The target is a ketosteroid isomerase-like protein from Mucilaginibacter: MTNKEIIAQVIEAFDNSDGATITSHMTDDVEWHMLGDQVYSGIETVKKFFNDNQDMKVTSSLKNHIIADGDTIVVNGEITCTISNGDLCNMYYCDIYELENFRIKKLTSYIVDKKG

The starting binder is a nanobody, numbered sequentially along its chain: DVQLVESGGGLVQPGGSLRLSCAASGRIFSLYSYGWFRQAPGKAREFVVAINRNGKTKDAVSLEGRFTISRDNAKNTVYLQINSLRPEDTAVYYCASLGRFISKVLDEEEDYAYWGQGTLVTVSS

Structure prediction before any mutation:
């Protein structure tokens, strides 16, 4: 399985709120840098994030580009999700995946909230 | 940058009431969950009460319901109402928030990503 194929599975898992599949592709010492927000360090912290964030559901997902260069995969796109009580969250994103031995070692997320 | 700024602390008499405010900026307020912690002199910082973005609350059982959290999304402000003040309530009170997307009401200091500088409440004897 190529790094690009692994990330294709991971981004589909993000669309399905499937934290178990996402974390199965991560190293034990993974870092998730959600820029402008927080760094989640280590696999147990990332698992806790997904366990603590179960009320969000993706309702629309558009993947504009998936660009692979060796162990670095860049995905940008747009998502719409709902949270409890029907509130909407609309975002542009750019995610940079850095893999080590076919597992995600670092994820850097750039998230821009859409207006309106 | 996310900023949380507490206000409303001061000197109060036992049996009185006090309302603390926490103004949040640098984020879309309605998407986040907030909590209040306090640290008495010589003690560890402890959980007081929290509210998630949907208005669900959790309070520390030991505080016997004397502490009520609320939020005003239009004013980007979280409140702590403290009733029946006792000398042991003397502490620095901290506003804190969870990271983006966290919707649960969590009560551990390590769960909270952003912290205010605190406001001192002194209950006279």
């Amino acid at each position: 399985m190529t790094n690009k194929e692994i990330i294709a599975q991971v981004i589909e898992a993000f669309d399905n709120s499937d934290g178990a599949t996402i974390t199965s592709h991560m190293t034990d010492d993974v870092e998730w840098h959600m820029l402008g927000d927080q760094v989640y360090s280590g696999i147990e912290t990332v698992k806790k994030f997904f366990n603590d964030n179960q009320d969000m559901k993706v309702t629309s997902s558009l993947k504009n580009h998936i660009i692979a260069d060796g162990d670095t995969i860049v995905v940008n796109g747009e998502i719409t999700c709902t949270i409890s009580n029907g509130d909407l969250c609309n975002m542009y994103y750019c995610d940079i995946y850095e893999l080590e031995n076919f597992r995600i070692k670092k994820l850097t997320s750039y998230i821009v909230d859409k207006k309106g | 940058d996310v900023q949380l700024v507490e206000s409303g602390g001061g000197l109060v008499q036992p049996g009185g009431s006090l309302r603390l405010s926490c103004a949040a900026s640098g984020r879309i307020f309605s998407l986040y969950s907030y909590g209040w912690f306090r640290q008495a002199p010589g003690k560890a910082r402890e959980f007081v009460v929290a509210i998630n973005r949907n208005g669900k609350t959790k309070d520390a059982v030991s505080l016997e319901g004397r502490f009520t959290i609320s939020r005003d999304n239009a004013k980007n402000t979280v409140y702590l109402q403290i009733n029946s003040l006792r000398p042991e309530d003397t502490a620095v009170y901290y506003c804190a928030s969870l990271g983006r997307f966290i919707s649960k009401v969590l009560d551990e200091e390590e769960d909270y990503a952003y912290w205010g500088q605190g406001t001192l409440v002194t209950v006279s004897s």

The site on the target spans helical residues such as F49 and D52, strand residues such as D37, M56, M91 and I111, and loop residues including N53 to D55. All structures and binding changes here are computed predictions, not measurements. Each variant is compared with the baseline, the best design so far.

## Variant 1

Problem: Binder I102 in CDR3 packs against target F49 and D52, while A113 grazes target Q38. How does I102T+A113G affect recognition?

Solution: Predicted recognition suffers, and the model cannot place the binder reliably. Threonine may offer F49 too little nonpolar surface, though glycine could also loosen the loop.

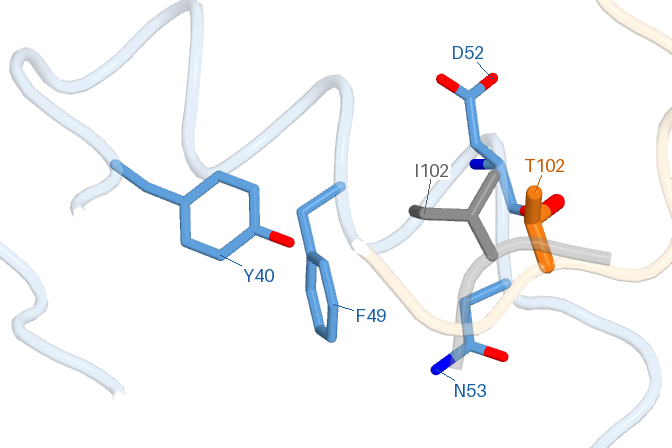
I102T, overlaid on the earlier pose near target F49 and D52, with the old side chain gray, the new one orange and target residues blue. Dashes in these pictures mark polar contacts in a single prediction; the text goes by what most predictions agree on, which may be fewer bonds.

## Variant 2

Problem: In CDR3, R100 and K104 form salt bridges with target D113 and D52 respectively, and F101 nestles among target M34, F49, M56, M91 and I111. Is binding diminished in R100M+F101R+K104S?

Solution: Yes, predicted binding is diminished, and no dependable pose emerges. Burying arginine in a greasy pocket is a plausible cause, but both salt-bridging side chains go too.

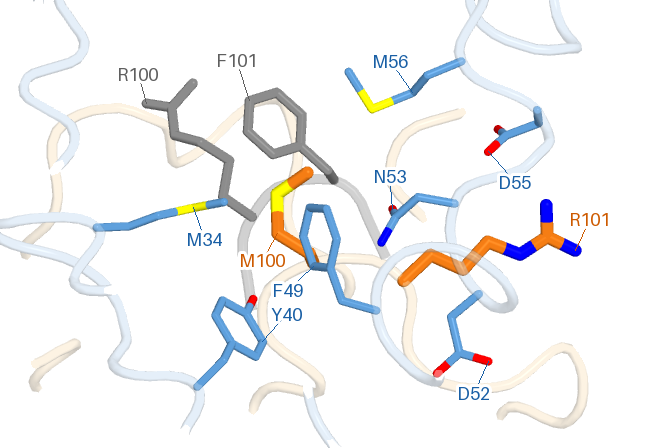
R100M+F101R beside target M34, F49 and M56.

## Variant 3

Problem: Binder N52 in CDR2 has no lasting target contact. What is the effect of N52A?

Solution: Positive, by prediction, and it joins the baseline. Alanine makes no steady contact either, but binder S30 now hydrogen-bonds to target N85 and D87, and binder L31 meets target I83, while some other hydrogen bonds lapse. The benefit seems indirect, perhaps through loops settling differently.

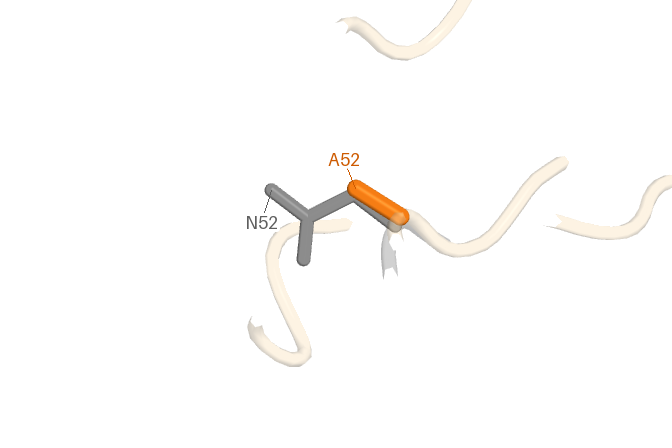
N52A, with no target residue near enough to draw.

## Variant 4

Problem: In CDR2, R53 pairs with target D55 and rests on I83, while N54 brushes target S84 and N85. Binder R100 touches target D37, I111 and D113. If we make R53Y+N54S+R100L, do we lose affinity?

Solution: No, predicted affinity rises, and all three are carried forward. Binder Y53 hydrogen-bonds to target N53 and packs on M56 and I83. Binder S54 lies against target D55, while L100 keeps the backbone hydrogen bond to target D37 and packs there. Better packing may outweigh the lost salt bridges, though the credit cannot be divided here.

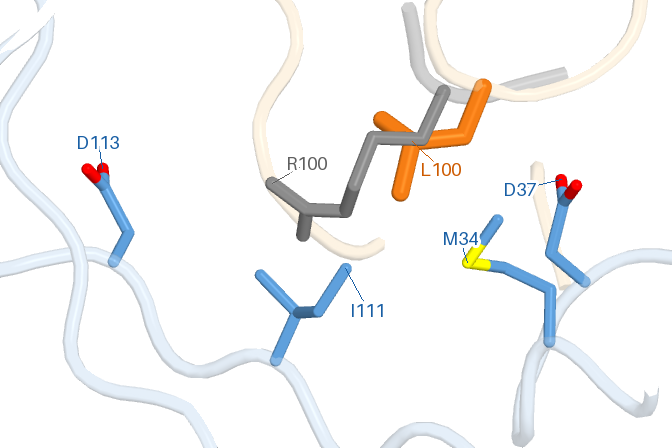
R100L near target M34, D37, I111 and D113.

## Variant 5

Problem: Binder L31 in CDR1 touches target M56, C89 and M91, F101 fills its pocket, and Y114 in CDR3 hydrogen-bonds to target D37 and Q38. Would L31I+F101I+Y114F be worth keeping?

Solution: No, predicted binding declines sharply, leaving the pose uncertain. Hydrophobicity alone seems insufficient: the isoleucines change the packing shape, and phenylalanine lacks tyrosine's hydrogen-bonding hydroxyl.

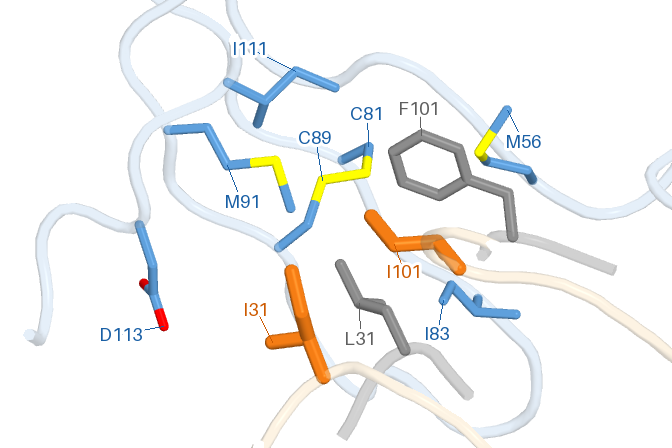
L31I+F101I near target M56, C89, M91 and I111.

## Variant 6

Problem: Binder I28 in CDR1 rests on target D113, and K104 packs against target D52 with a backbone hydrogen bond. How does I28M+K104N affect recognition?

Solution: Predicted recognition improves, and the pair enters the baseline. Binder M28 additionally reaches target M91 and I111, probably because methionine is longer and more flexible. Binder N104 keeps the D52 contacts, hydrogen-bonds to the backbone of target N51 and touches Q54. Either substitution could supply the gain.

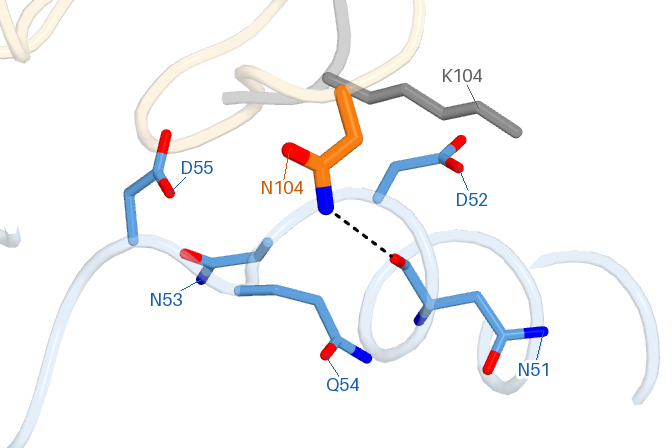
K104N beside target N51, D52 and Q54.

## Variant 7

Problem: In CDR3, L100 lies on target D37, F101 occupies the pocket, and D111 forms a salt bridge with target K48. Is binding diminished in L100S+F101M+D111E?

Solution: Yes, predicted binding drops steeply, without a trustworthy pose. Glutamate preserves the charge, so lost leucine packing and the missing ring are likelier causes, though neither is isolated.

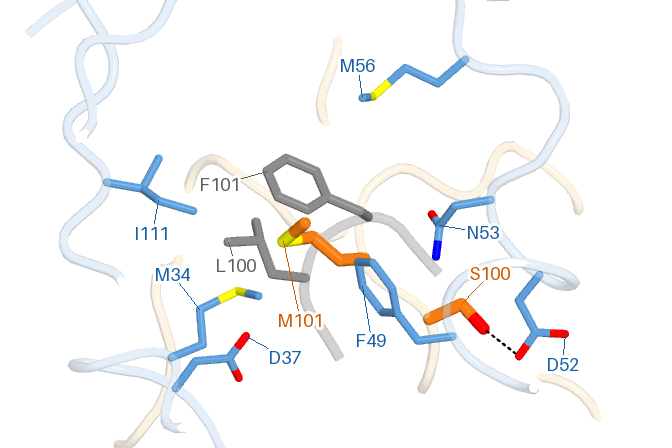
L100S+F101M near target D37, F49, M56 and I111.

## Variant 8

Problem: Binder Y53 hydrogen-bonds to target N53 and packs on D55, M56 and I83. What is the effect of Y53R?

Solution: Negative, and strongly so in the prediction. Arginine keeps similar contacts and regains its salt bridge with target D55, but binder K56 loses its own, and binder M28 leaves target M91. The arginine may merely displace another partner for D55 while fitting the nonpolar surface less well than a ring.

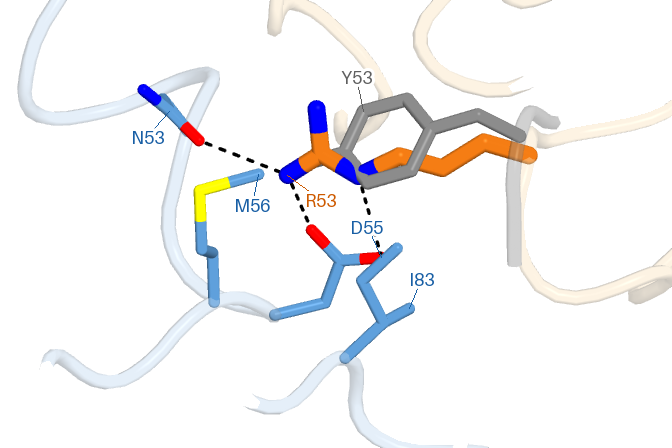
Y53R among target N53, D55, M56 and I83.

## Variant 9

Problem: Binder Y32 in CDR1 and Y114 both hydrogen-bond to target D37, while N104 holds target N51, D52 and Q54. If we make Y32G+N104S+Y114L, do we lose affinity?

Solution: Yes, predicted affinity falls heavily, and the binder's placement becomes unclear. Removing both tyrosines probably deprives D37 of key partners, and the shorter serine may add to the loss.

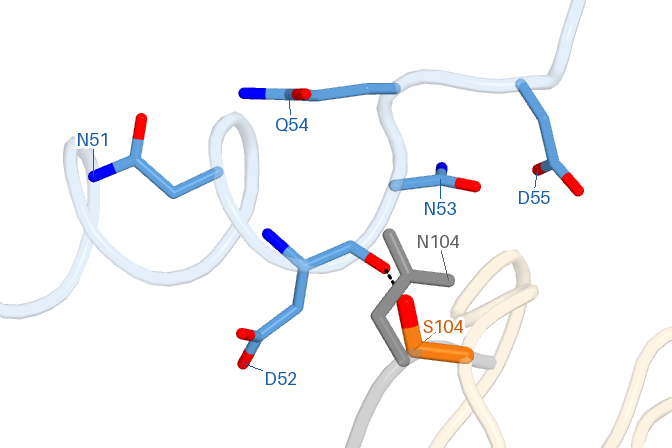
N104S near target N51, D52 and Q54.

## Variant 10

Problem: Binder F101 packs against target F49, M56, M91 and I111. Would F101L be worth keeping?

Solution: No, predicted binding declines greatly. Of those four, leucine retains only M56, although it adds a backbone hydrogen bond to target N53. Binder R27 and M28 also lose contacts. The pocket appears to need the broad, flat ring, consistent with the earlier variants carrying arginine, isoleucine or methionine here.

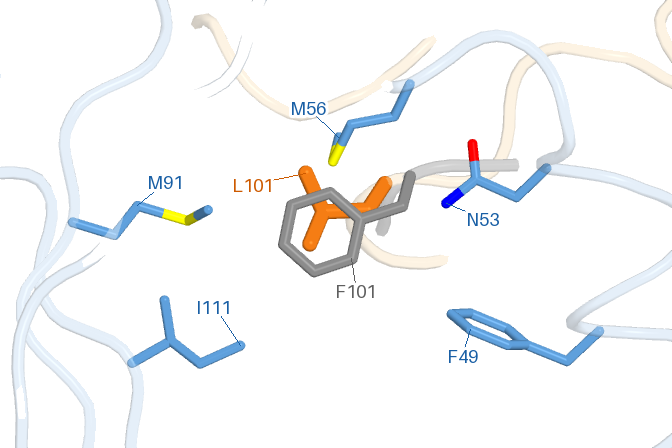
F101L amid target F49, M56, M91 and I111.

## Variant 11

Problem: Binder S103 in CDR3 makes a backbone hydrogen bond with target D52 and another hydrogen bond to D55. How does S103N affect recognition?

Solution: Predicted recognition suffers. Asparagine bonds to target N53 and Q54 instead, and binder Y53 loses its packing on target D55 and M56. The larger side chain seems to shift the loop at its neighbours' expense.

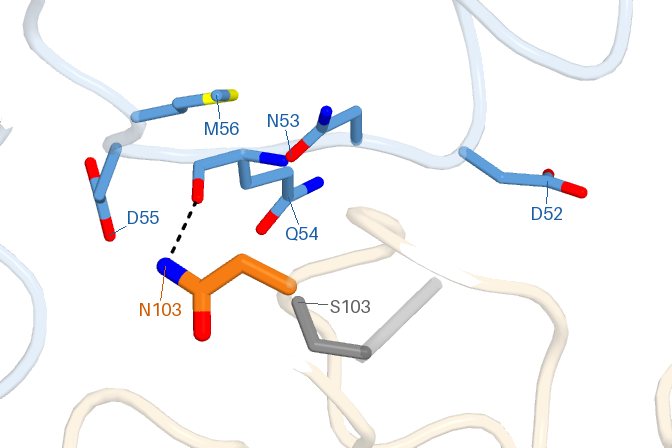
S103N beside target D52, N53, Q54 and D55.

## Variant 12

Problem: Binder S54 touches target D55 and hydrogen-bonds through backbone to N85, while V105 in CDR3 rests on target D52. Is binding diminished in S54T+V105P?

Solution: Yes, predicted binding is diminished. Threonine keeps only the D55 contact, and proline has no steady partner. Binder I102 also leaves target Y40, and N104 loses its bond to target N51, perhaps because proline constrains CDR3.

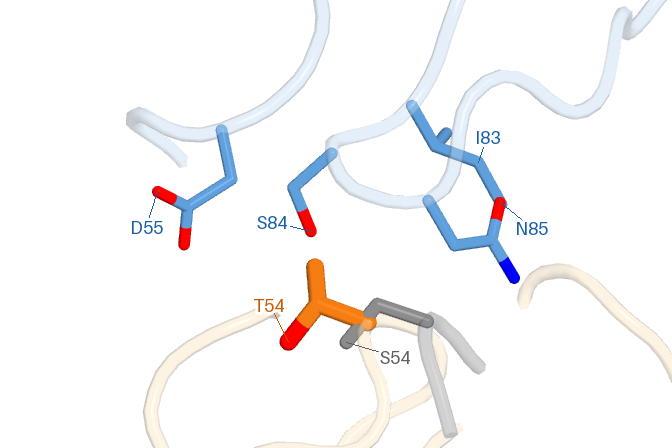
S54T near target D55, S84 and N85.

## Variant 13

Problem: Binder L100 packs on target D37 and hydrogen-bonds to it through backbone. What is the effect of L100H?

Solution: Negative, with a large predicted loss and no reliable pose to explain it. Leucine and the original arginine are both accommodated, so histidine's rigid ring may be the difficulty, more than its polarity.

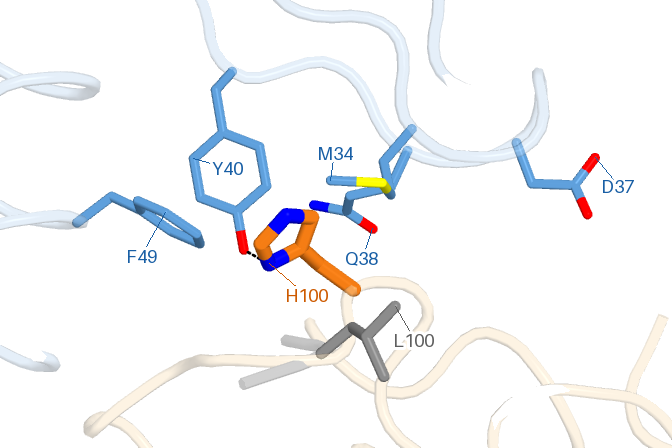
L100H near target M34, D37, Q38 and Y40.

## Variant 14

Problem: Binder Y32 both packs on and hydrogen-bonds to target D37. If we make Y32G alone, do we lose affinity?

Solution: Yes, predicted affinity falls substantially. Glycine makes no lasting contact, and binder R27 loses its hydrogen bonds to the backbone of target L35 and I111. Tyrosine probably both grips D37 and steadies CDR1, and its loss alone could account for variant 9.

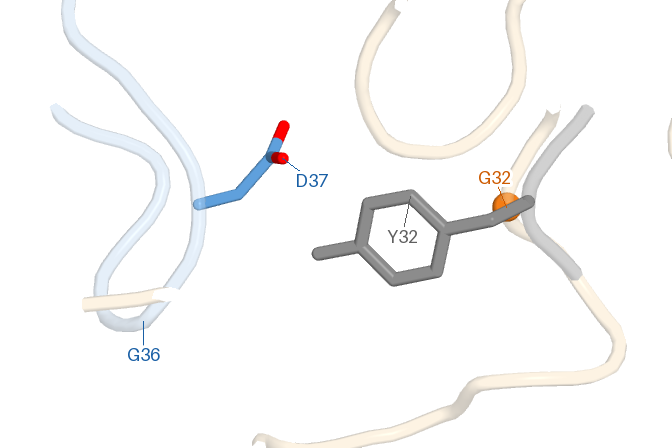
Y32G beside target G36 and D37.

## Variant 15

Problem: Binder I102 packs on target Y40 and F49, while S103 and N104 both bond to the backbone of target D52. Would I102L+S103T+N104E be worth keeping?

Solution: No, predicted binding declines severely, and no convincing pose remains. Glutamate near target D52 may be repelled, although the other two substitutions could also spoil the fit.

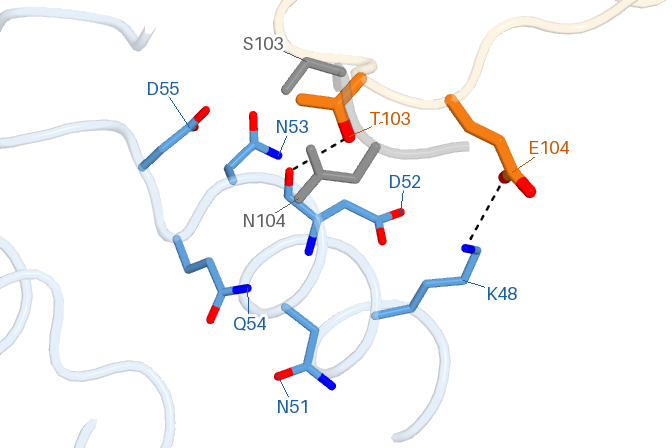
S103T+N104E near target N51, D52, Q54 and D55.

## The resulting design

The best design is variant 6, carrying I28M+N52A+R53Y+N54S+R100L+K104N. Its interface is confidently modelled, and its predicted binding is far better than at the start.

Its sequence is: DVQLVESGGGLVQPGGSLRLSCAASGRMFSLYSYGWFRQAPGKAREFVVAIAYSGKTKDAVSLEGRFTISRDNAKNTVYLQINSLRPEDTAVYYCASLGLFISNVLDEEEDYAYWGQGTLVTVSS

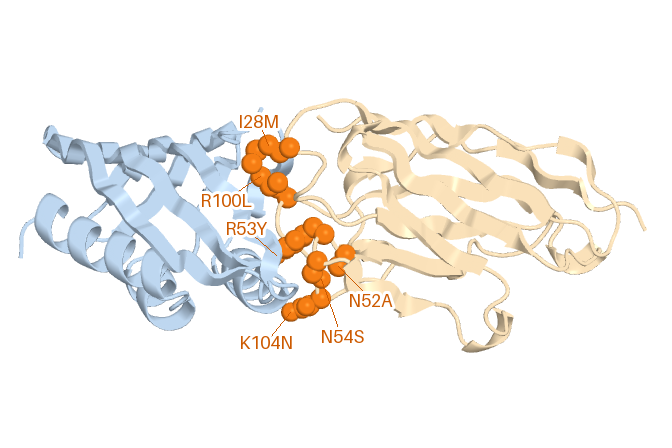
The whole final complex, with the target pale blue, the binder pale orange and the substituted side chains as orange spheres.

## What this target wants

The predictions favor phenylalanine at binder position 101, filling the pocket of target F49, M56, M91 and I111, and tyrosine at 53, covering target M56 and I83. Around target D37 they favor Y32 and L100, with binder Y114 adding hydrogen bonds. Along target N51 to D55, they favor a small serine at 103 and backbone pairing. Alanine at 52 helps, apparently indirectly. Support for binder M28, S54, I102, N104 and Y114 comes only from combined substitutions.

The predictions argue against removing the rings at binder positions 32, 53 and 101, placing histidine at 100, or enlarging 103, and more tentatively against proline at 105 or an acid at 104. Overall, they favor close packing and well-placed hydrogen bonds over simply matching this acidic surface with positive charge.